# Nanobody mutations against an SsgA family regulator

The target is the SsgA family sporulation/cell division regulator from Streptacidiphilus neutrinimicus.

Target sequence: MVLEDRVTVTVHSETSGRFSLLCTLRYSPADPYAVQLLFPRLVAHTKPNAWSFSRELLTAGLEGPAGLGDVRVRPAADDQVAMTLYGKNGTATLTVNADRLRSFLLLTQGAVPPGTESRLIDWDLLSEQLSSHTS

Starting nanobody, numbered sequentially along the chain: QVQLQESGGGLVQAGGSLRLSCAASGSISKIYYMGWYRQAPGKQRELVAAIANTGLTAYANSVKGRFTISRDNAANTVYLQMNSLKPEDTAVYYCNVRTMGSNRKYGTYWGQGTQVTVSS

A model of the two together, with the target as the first chain:
């Protein structure tokens, strides 16, 4: 069961300023630990960008600052959640409505309860790939 | 404290219809999620359908196109319209509600379950 929701995401960037995009939150049982944020194509000939966030990190970030590495999530003003990405070429902060994200995460938890994600990984296929000399 | 009252189960012939209801009452600040789960004998509990306070819905593939979830926010009630019922739909159906309390803590509540039996 794949879940998708259209969400307005506000981007805060020193170089590009503040702007909003209509993005898609996506969750698939094929990647049960992650939530994707799909950005619309900005240039017609390029692939759409997708960002992956830990489902656990997003859930924690709704309640207080979470993450210590390259991705940090925290509550923000005006019923928003902020997601800050630290990269080689600078940082970007995205904000999205907190209730919308919370409701999406709860639907994913209904479909794939936390702690059961490993049951969806095809361990037999992975074992076959790992035992191959040529891969 | 939140109490859930389920109703609408019973015995029905294959191809028939049933409508399940679940009303939530008690100390409720906000309801983020209302859903229906089912458990057949010897099987694990599985999601049937859920609806978020935003209107976003999720359905199990086995019920898509036959079942419809809806909610009445004023009554804190979720409904499951079950059409074109099959013997494979026979199970105990459980309501699940997830809330935010005034102390900013989640609450998760389950109904007692209602039996749905679909005969051939």
């Amino acid at each position: 069961m794949v879940l998708e929701d259209r969400v307005t995401v506000t981007v805060h960037s020193e170089t590009s300023g503040r702007f909003s995009l209509l993005c898609t939150l996506r969750y698939s049982p094929a990647d049960p630990y992650a939530v994707q944020l799909l950005f619309p194509r900005l240039v017609a000939h390029t692939k759409p960008n997708a960002w992956s966030f830990s489902r656990e990190l997003l859930t924690a970030g709704l309640e207080g600052p979470a993450g210590l590495g390259d991705v940090r999530v925290r509550p923000a003003a005006d019923d928003q959640v902020a997601m800050t990405l630290y990269g080689k070429n600078g940082t970007a902060t995205l904000t999205v409505n907190a209730d919308r994200l919370r409701s999406f995460l709860l639907l994913t938890q209904g479909a794939v309860p936390p702690g059961t994600e490993s049951r969806l990984i095809d361990w037999d296929l992975l074992s076959e790939q790992l035992s191959s000399h040529t891969s | 404290q939140v109490q859930l009252q389920e109703s609408g189960g019973g015995l029905v012939q294959a191809g028939g219809s049933l409508r399940l209801s679940c009303a939530a009452s008690g100390s409720i600040s906000k309801i983020y999620y209302m859903g229906w789960y089912r458990q057949a004998p010897g099987k694990q509990r599985e999601l049937v359908a859920a609806i978020a306070n935003t209107g976003l819905t999720a359905y199990a593939n086995s019920v898509k196109g036959r079942f419809t979830i809806s909610r009445d926010n004023a009554a804190n009630t979720v409904y499951l319209q079950m059409n074109s019922l099959k013997p494979e739909d026979t199970a105990v159906y459980y309501c699940n509600v997830r809330t935010m309390g005034s102390n900013r803590k989640y609450g998760t509540y389950w109904g007692q379950g209602t039996q749905v039996t679909v005969s051939s």

All structures and effects on binding described here come from prediction, not from laboratory measurement.

## Isoleucine in place of Ala52

Isoleucine in place of Ala52, in CDR2, is expected to strengthen the complex. Alanine rests against target Leu107, whereas isoleucine also reaches Ser103, probably filling spare room along the target's helix. Binder Thr54 gains a hydrogen bond to target Asp5, and binder Ala58 now meets target Leu107. This design becomes the template, the best so far and the basis for further mutation.

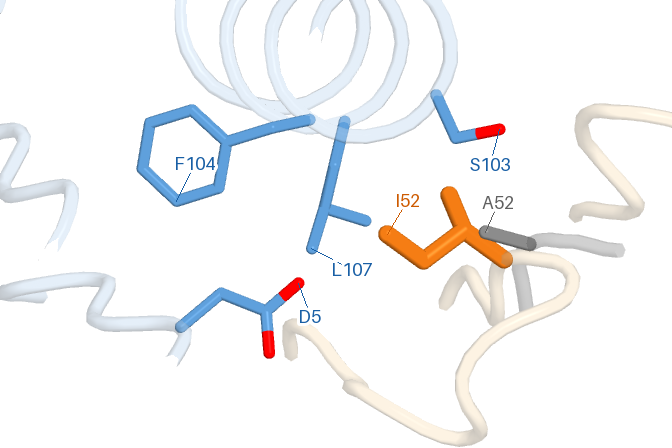
Position 52 with the old alanine in gray, the new isoleucine in orange, and target Asp5, Ser103, Phe104 and Leu107 in blue. Dashes in these pictures mark polar contacts in a single prediction; the discussion ignores those that don't recur across predictions.

## Arginine in place of Tyr32 and lysine in place of Leu56

With arginine at 32 in CDR1 and lysine at 56 in CDR2, the predicted grip is far looser, and no reliable pose emerges. Tyr32 hydrogen-bonds to target Asp99 and lies against Arg102 and Leu106, while binder Leu56 contacts target Asp5, Phe104 and Leu107. Charged groups may suit these partly nonpolar sites poorly, although either mutation could be responsible. The template stands.

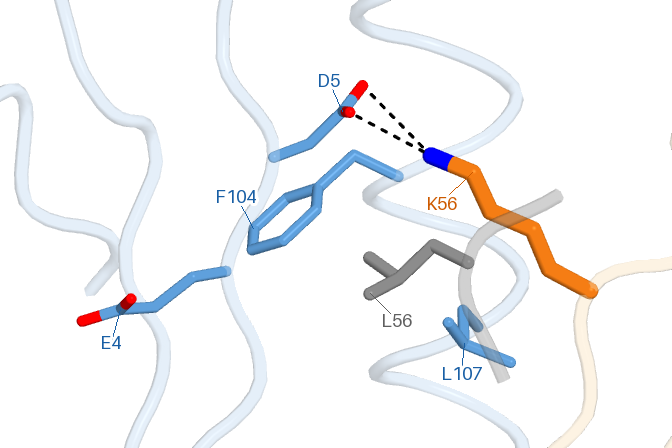
Lysine in place of Leu56, with target Glu4, Asp5, Phe104 and Leu107.

## Asparagine in place of Lys30 and glutamate in place of Tyr106

Asparagine at 30 in CDR1, together with glutamate at 106 in CDR3, seems to hurt predicted binding severely, and neither is kept. The model cannot place this nanobody with confidence. Neutral asparagine cannot reproduce the salt bridge from Lys30 to target Asp99, and glutamate lacks the ring that Tyr106 lays against target Arg102 and Leu106. Their separate costs are unknown.

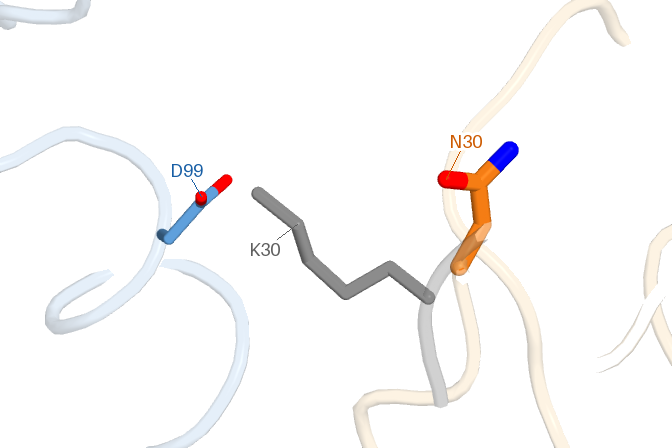
Asparagine in place of Lys30, overlaid on the earlier pose beside target Asp99.

## Alanine in place of Thr57

The design with alanine at 57, in CDR2, is predicted to bind better and becomes the template. Both residues only graze target Leu3 and Leu107, so direct contacts do not explain the gain. Elsewhere, the backbone of binder Tyr32 hydrogen-bonds to target Ser103 while binder Asn53 ceases to. Binder Thr54 and Lys64 settle against target Asp5 and Met1 respectively, and binder Leu47 leaves target Ala111.

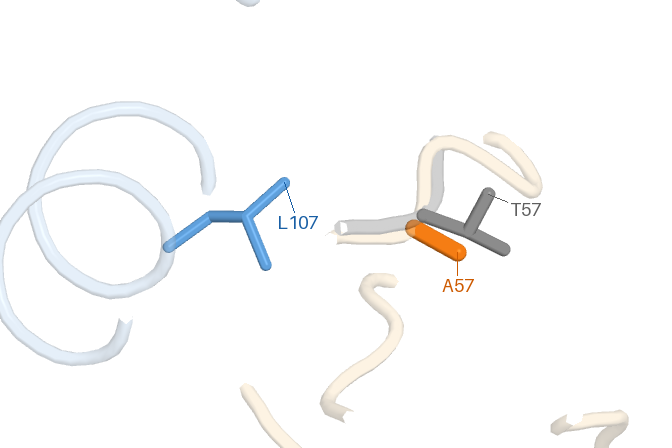
Alanine in place of Thr57, with target Leu107.

## Tryptophan in place of Asn53 and phenylalanine in place of Tyr106

After tryptophan enters at 53 in CDR2 and phenylalanine at 106, predicted affinity is much lower, with no dependable pose. Asn53 only brushes target Ser103, and a bulky indole may not fit there. Phenylalanine lacks the hydroxyl with which Tyr106 can hydrogen-bond to target Arg102. This design cannot separate the two effects, and the template is retained.

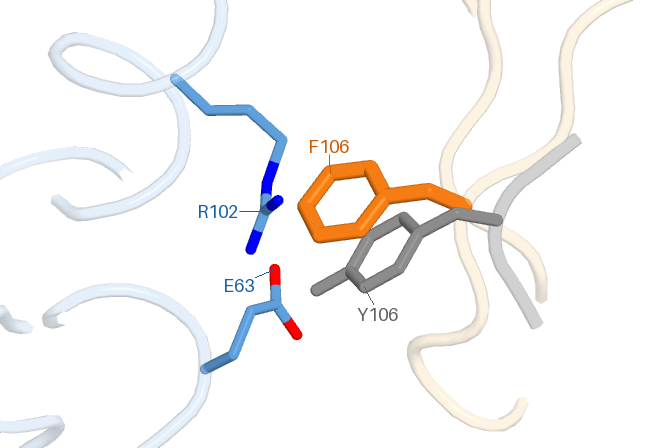
Phenylalanine in place of Tyr106, overlaid on the earlier pose with target Glu63 and Arg102.

## Asparagine in place of Ala58

Asparagine at 58, in CDR2, is expected to weaken the complex greatly and is discarded. The alanine sits against target Met1, Leu3 and Leu107, all nonpolar. A larger, polar amide would plausibly crowd this patch without finding hydrogen-bond partners, though the model offers no trustworthy pose to confirm it.

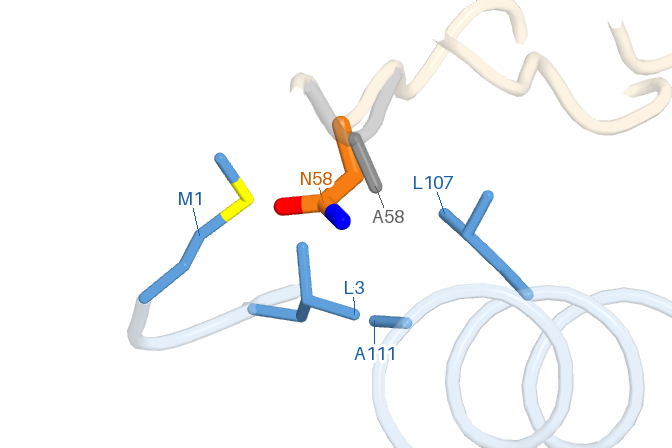
Asparagine in place of Ala58, overlaid on the earlier pose with target Met1, Leu3, Leu107 and Ala111.

## Glutamate in place of Lys30 and aspartate in place of Thr54

With glutamate at 30 and aspartate at 54 in CDR2, the modelled grip is far looser, so the template stays. Glu30 makes no lasting contact where lysine paired with target Asp99. Asp54 gives up threonine's hydrogen bond to target Asp5 and its contact with Arg100, bonding to Ser103 instead. The pose shifts, and binder Tyr32 loses target Asp99 and Arg102. Each mutation puts an acid where the old residue faced a target aspartate, so repulsion is a likely cause.

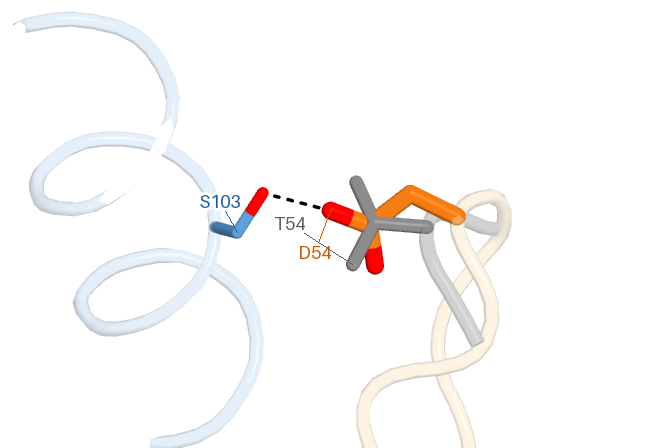
Aspartate in place of Thr54 near target Ser103, with the old binder overlaid on the new pose.

## Lysine in place of Tyr33

Lysine at 33, in CDR1, appears very damaging to predicted binding and is not adopted. The tyrosine ring covers target Leu106 and Leu107, and without it the model finds no convincing pose. A flexible, charged chain is presumably a poor cover for two leucines.

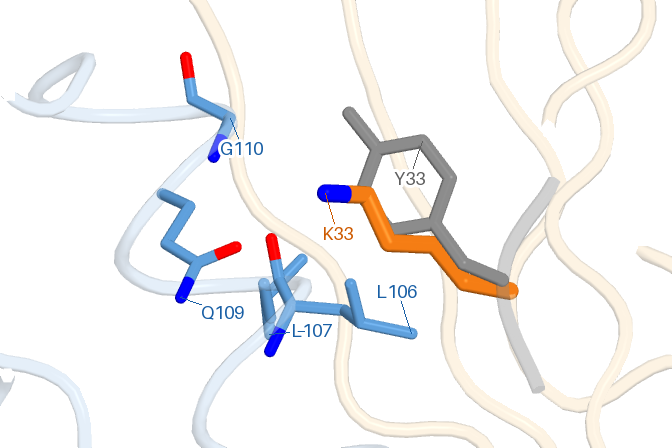
Lysine in place of Tyr33, overlaid on the earlier pose with target Leu106, Leu107, Gln109 and Gly110.

## Threonine in place of Tyr33

The design with threonine at 33 is predicted to bind far worse and is dropped. Its placement is again uncertain. Threonine is neutral but probably too short to span target Leu106 and Leu107, which suggests that the loss of the broad ring matters in both substitutions.

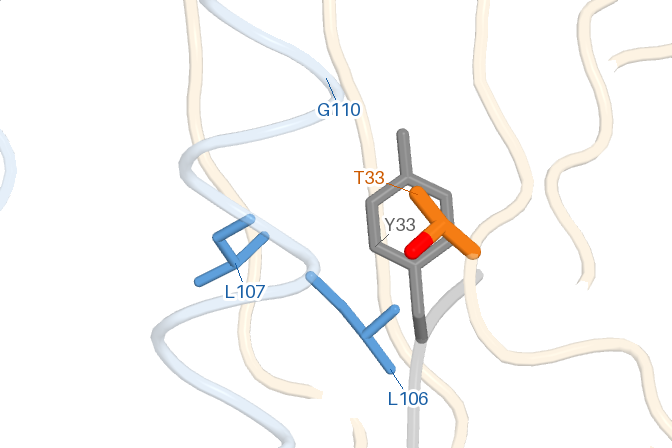
Threonine in place of Tyr33, with target Leu106, Leu107 and Gly110.

## Lysine in place of both Tyr32 and Leu56

With lysines at 32 and 56, computed affinity is much lower, no reliable pose forms, and the template is unchanged. Acidic partners are available, since Tyr32 contacts target Asp99 and Leu56 contacts target Glu4 and Asp5. Yet the same binder residues also cover target Leu106, Phe104 and Leu107, and complementary charge apparently cannot replace that packing. Neither lysine is tested alone.

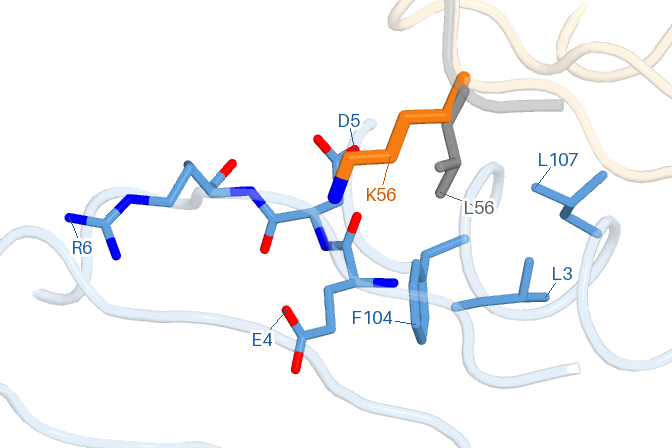
Lysine in place of Leu56, overlaid on the earlier pose with target Leu3, Glu4, Asp5, Arg6, Phe104 and Leu107.

## Glutamate in place of Tyr32

Glutamate at 32 is expected to weaken the complex sharply and is rejected. It still touches target Arg102, but loses Leu106 and brings a negative charge close to Asp99, to which tyrosine hydrogen-bonds. Binder Thr54 also detaches from target Asp5. Repulsion and lost ring packing probably both contribute.

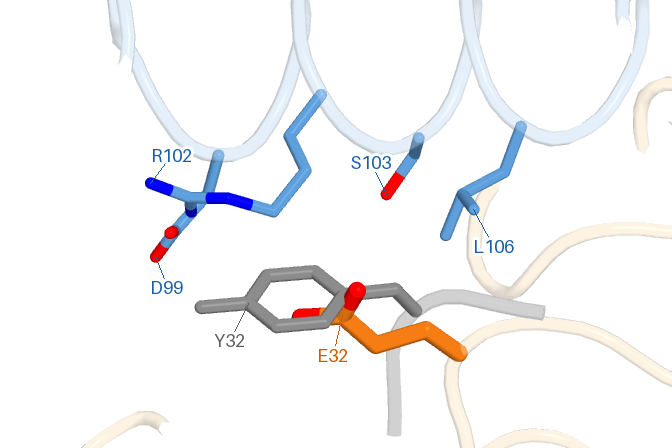
Glutamate in place of Tyr32, with target Asp99, Arg102, Ser103 and Leu106.

## Aspartate in place of Tyr106

The predicted grip with aspartate at 106 is far looser, and the template keeps its tyrosine. That residue hydrogen-bonds to target Arg102 and leans against it. Although an acid might pair with arginine, no credible pose results, suggesting that this position needs a larger, less polar side chain.

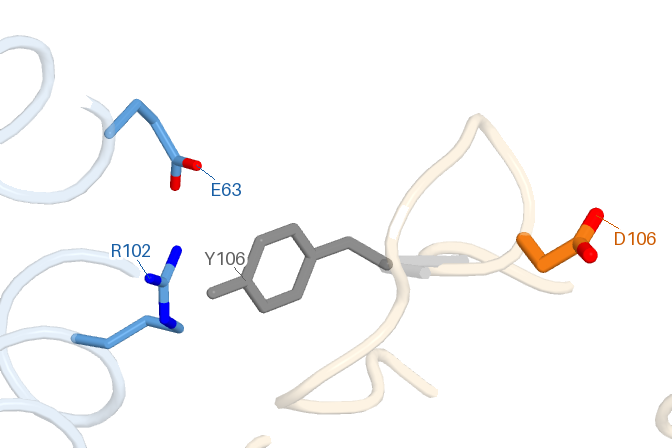
Aspartate in place of Tyr106, overlaid on the earlier pose with target Glu63 and Arg102.

## Lysine in place of Arg98 and phenylalanine in place of Tyr106

Lysine at 98 with phenylalanine at 106, both in CDR3, seems to help predicted binding, and the pair enters the template. Lysine keeps arginine's contact with target Leu106, and phenylalanine joins it there, giving up tyrosine's hold on target Arg102. Binder Asn53 regains its hydrogen bond to target Ser103 as the Tyr32 backbone loses its own. Neither mutation can be credited alone, but the hydroxyl at 106 is evidently dispensable here, which casts suspicion on tryptophan in the earlier pairing.

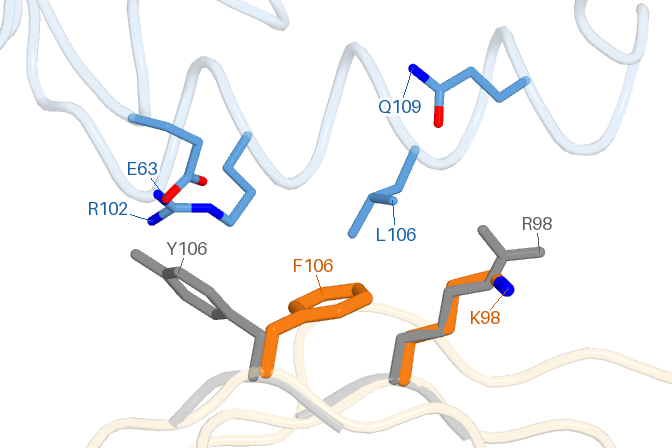
Lysine in place of Arg98 and phenylalanine in place of Tyr106, with target Glu63, Arg102, Leu106 and Gln109.

## Aspartate in place of both Asn53 and Thr108

Aspartates at 53 and at 108 in CDR3 bring no clear gain or loss in predicted binding, so the template stands. Asp53 preserves asparagine's hydrogen bond to target Ser103, and neither residue at 108 engages the target steadily. The salt bridge from binder Lys30 to target Asp99 disappears without evident net cost.

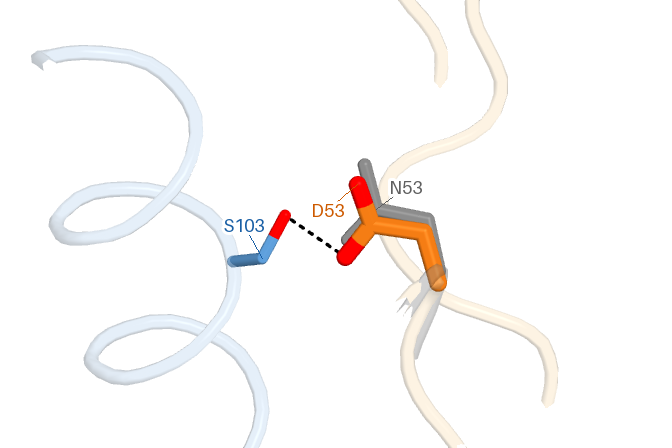
Aspartate in place of Asn53, with target Ser103.

## Aspartate in place of Asn53 and glycine in place of Thr99

With aspartate at 53 and glycine at 99 in CDR3, predicted affinity is higher, and this design becomes the template. Asp53 again bonds to target Ser103, against which binder Tyr32 now also packs. Neither threonine nor glycine at 99 has a stable target contact. Glycine may let the loop settle differently, but the contacts leave the gain largely unexplained and neither mutation is isolated.

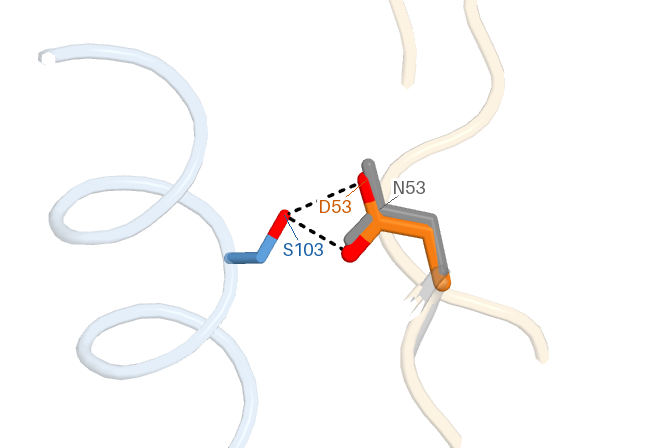
Aspartate in place of Asn53, beside target Ser103.

## Aspartate in place of Tyr32

Aspartate at 32 is expected to weaken the complex and is not retained. It keeps contact with target Ser103 but loses Arg102, Leu106 and the hydrogen bond to Asp99, which now faces a like charge. Binder Lys30 also loses its salt bridge. As with glutamate, an acid seems unable to supply either the tyrosine's surface or its hydrogen-bond donor.

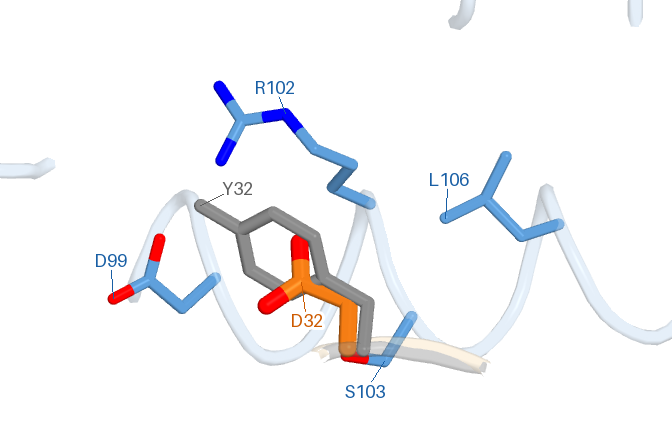
Aspartate in place of Tyr32, with target Asp99, Arg102, Ser103 and Leu106.

## Serine in place of Thr54

With serine at 54, the modelled grip is about as tight as before, and threonine stays. Serine keeps the hydrogen bond to target Asp5 while losing the packing against Asp5 and Arg100, and binder Leu56 picks up target Glu4. The hydroxyl therefore appears more important than the methyl group.

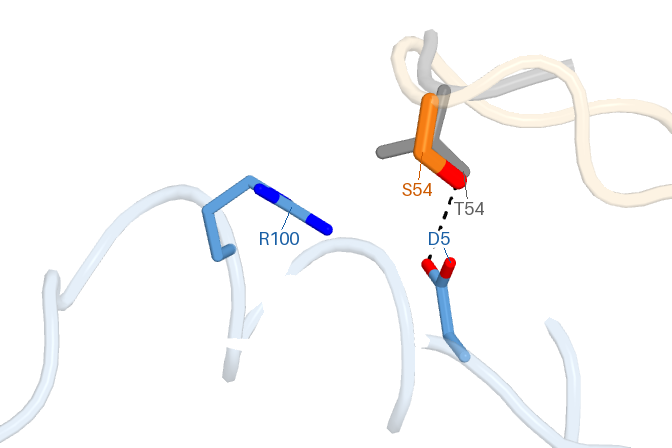
Serine in place of Thr54, with target Asp5 and Arg100.

## Methionine in place of Phe106

Methionine at 106 seems to matter little for predicted binding, leaving the template as it is. Phenylalanine rests on target Leu106, whereas methionine only skims Leu106 and Arg102. A sizeable, uncharged side chain apparently suffices, even without a ring.

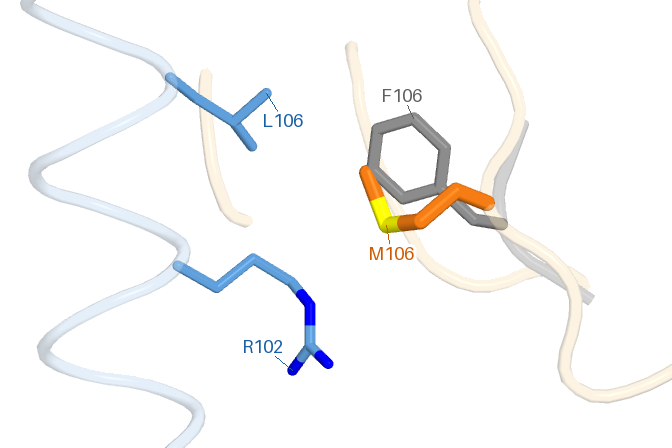
Methionine in place of Phe106, with target Arg102 and Leu106.

## The resulting nanobody

The best design is the template established by aspartate at 53 and glycine at 99, which also carries Ile52, Ala57, Lys98 and Phe106. It is predicted to bind far better than the starting nanobody, and its interface is modelled with confidence.

Final sequence: QVQLQESGGGLVQAGGSLRLSCAASGSISKIYYMGWYRQAPGKQRELVAAIIDTGLAAYANSVKGRFTISRDNAANTVYLQMNSLKPEDTAVYYCNVKGMGSNRKFGTYWGQGTQVTVSS

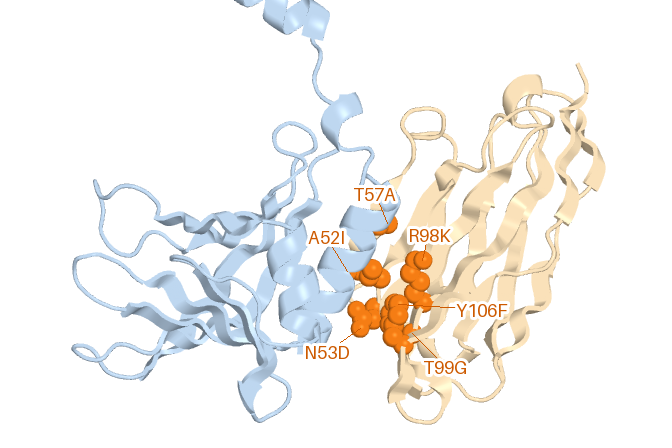
The final complex, with the target in pale blue, the binder in pale orange and side chains that differ from the start as orange spheres.

## What the predictions favor

The predictions favor nonpolar coverage of the target's helical surface at Phe104, Leu106 and Leu107. On the binder, this means a broad ring at 33, isoleucine over alanine at 52 and a small residue at 58, with leucine retained at 56. Position 106 accepts tyrosine, phenylalanine or methionine, and the phenylalanine shares target Leu106 with binder Lys98. Alanine at 57 and glycine at 99, the latter tested only alongside Asp53, are favored despite little or no direct contact.

Around this core, the favored polar groups are tyrosine at binder 32 and lysine at 30 for target Asp99, a hydroxyl at 54 for target Asp5, and aspartate or asparagine at 53 for target Ser103.

The predictions argue against acids at binder 32 or 106, lysine or threonine at 33, and asparagine at 58. On the weaker evidence of paired mutations, they also disfavor basic residues at 32 and 56, acids at 30 and 54, asparagine at 30 and tryptophan at 53. A nearby opposite charge on the target appears to be a poor reason to give up a well-packed side chain.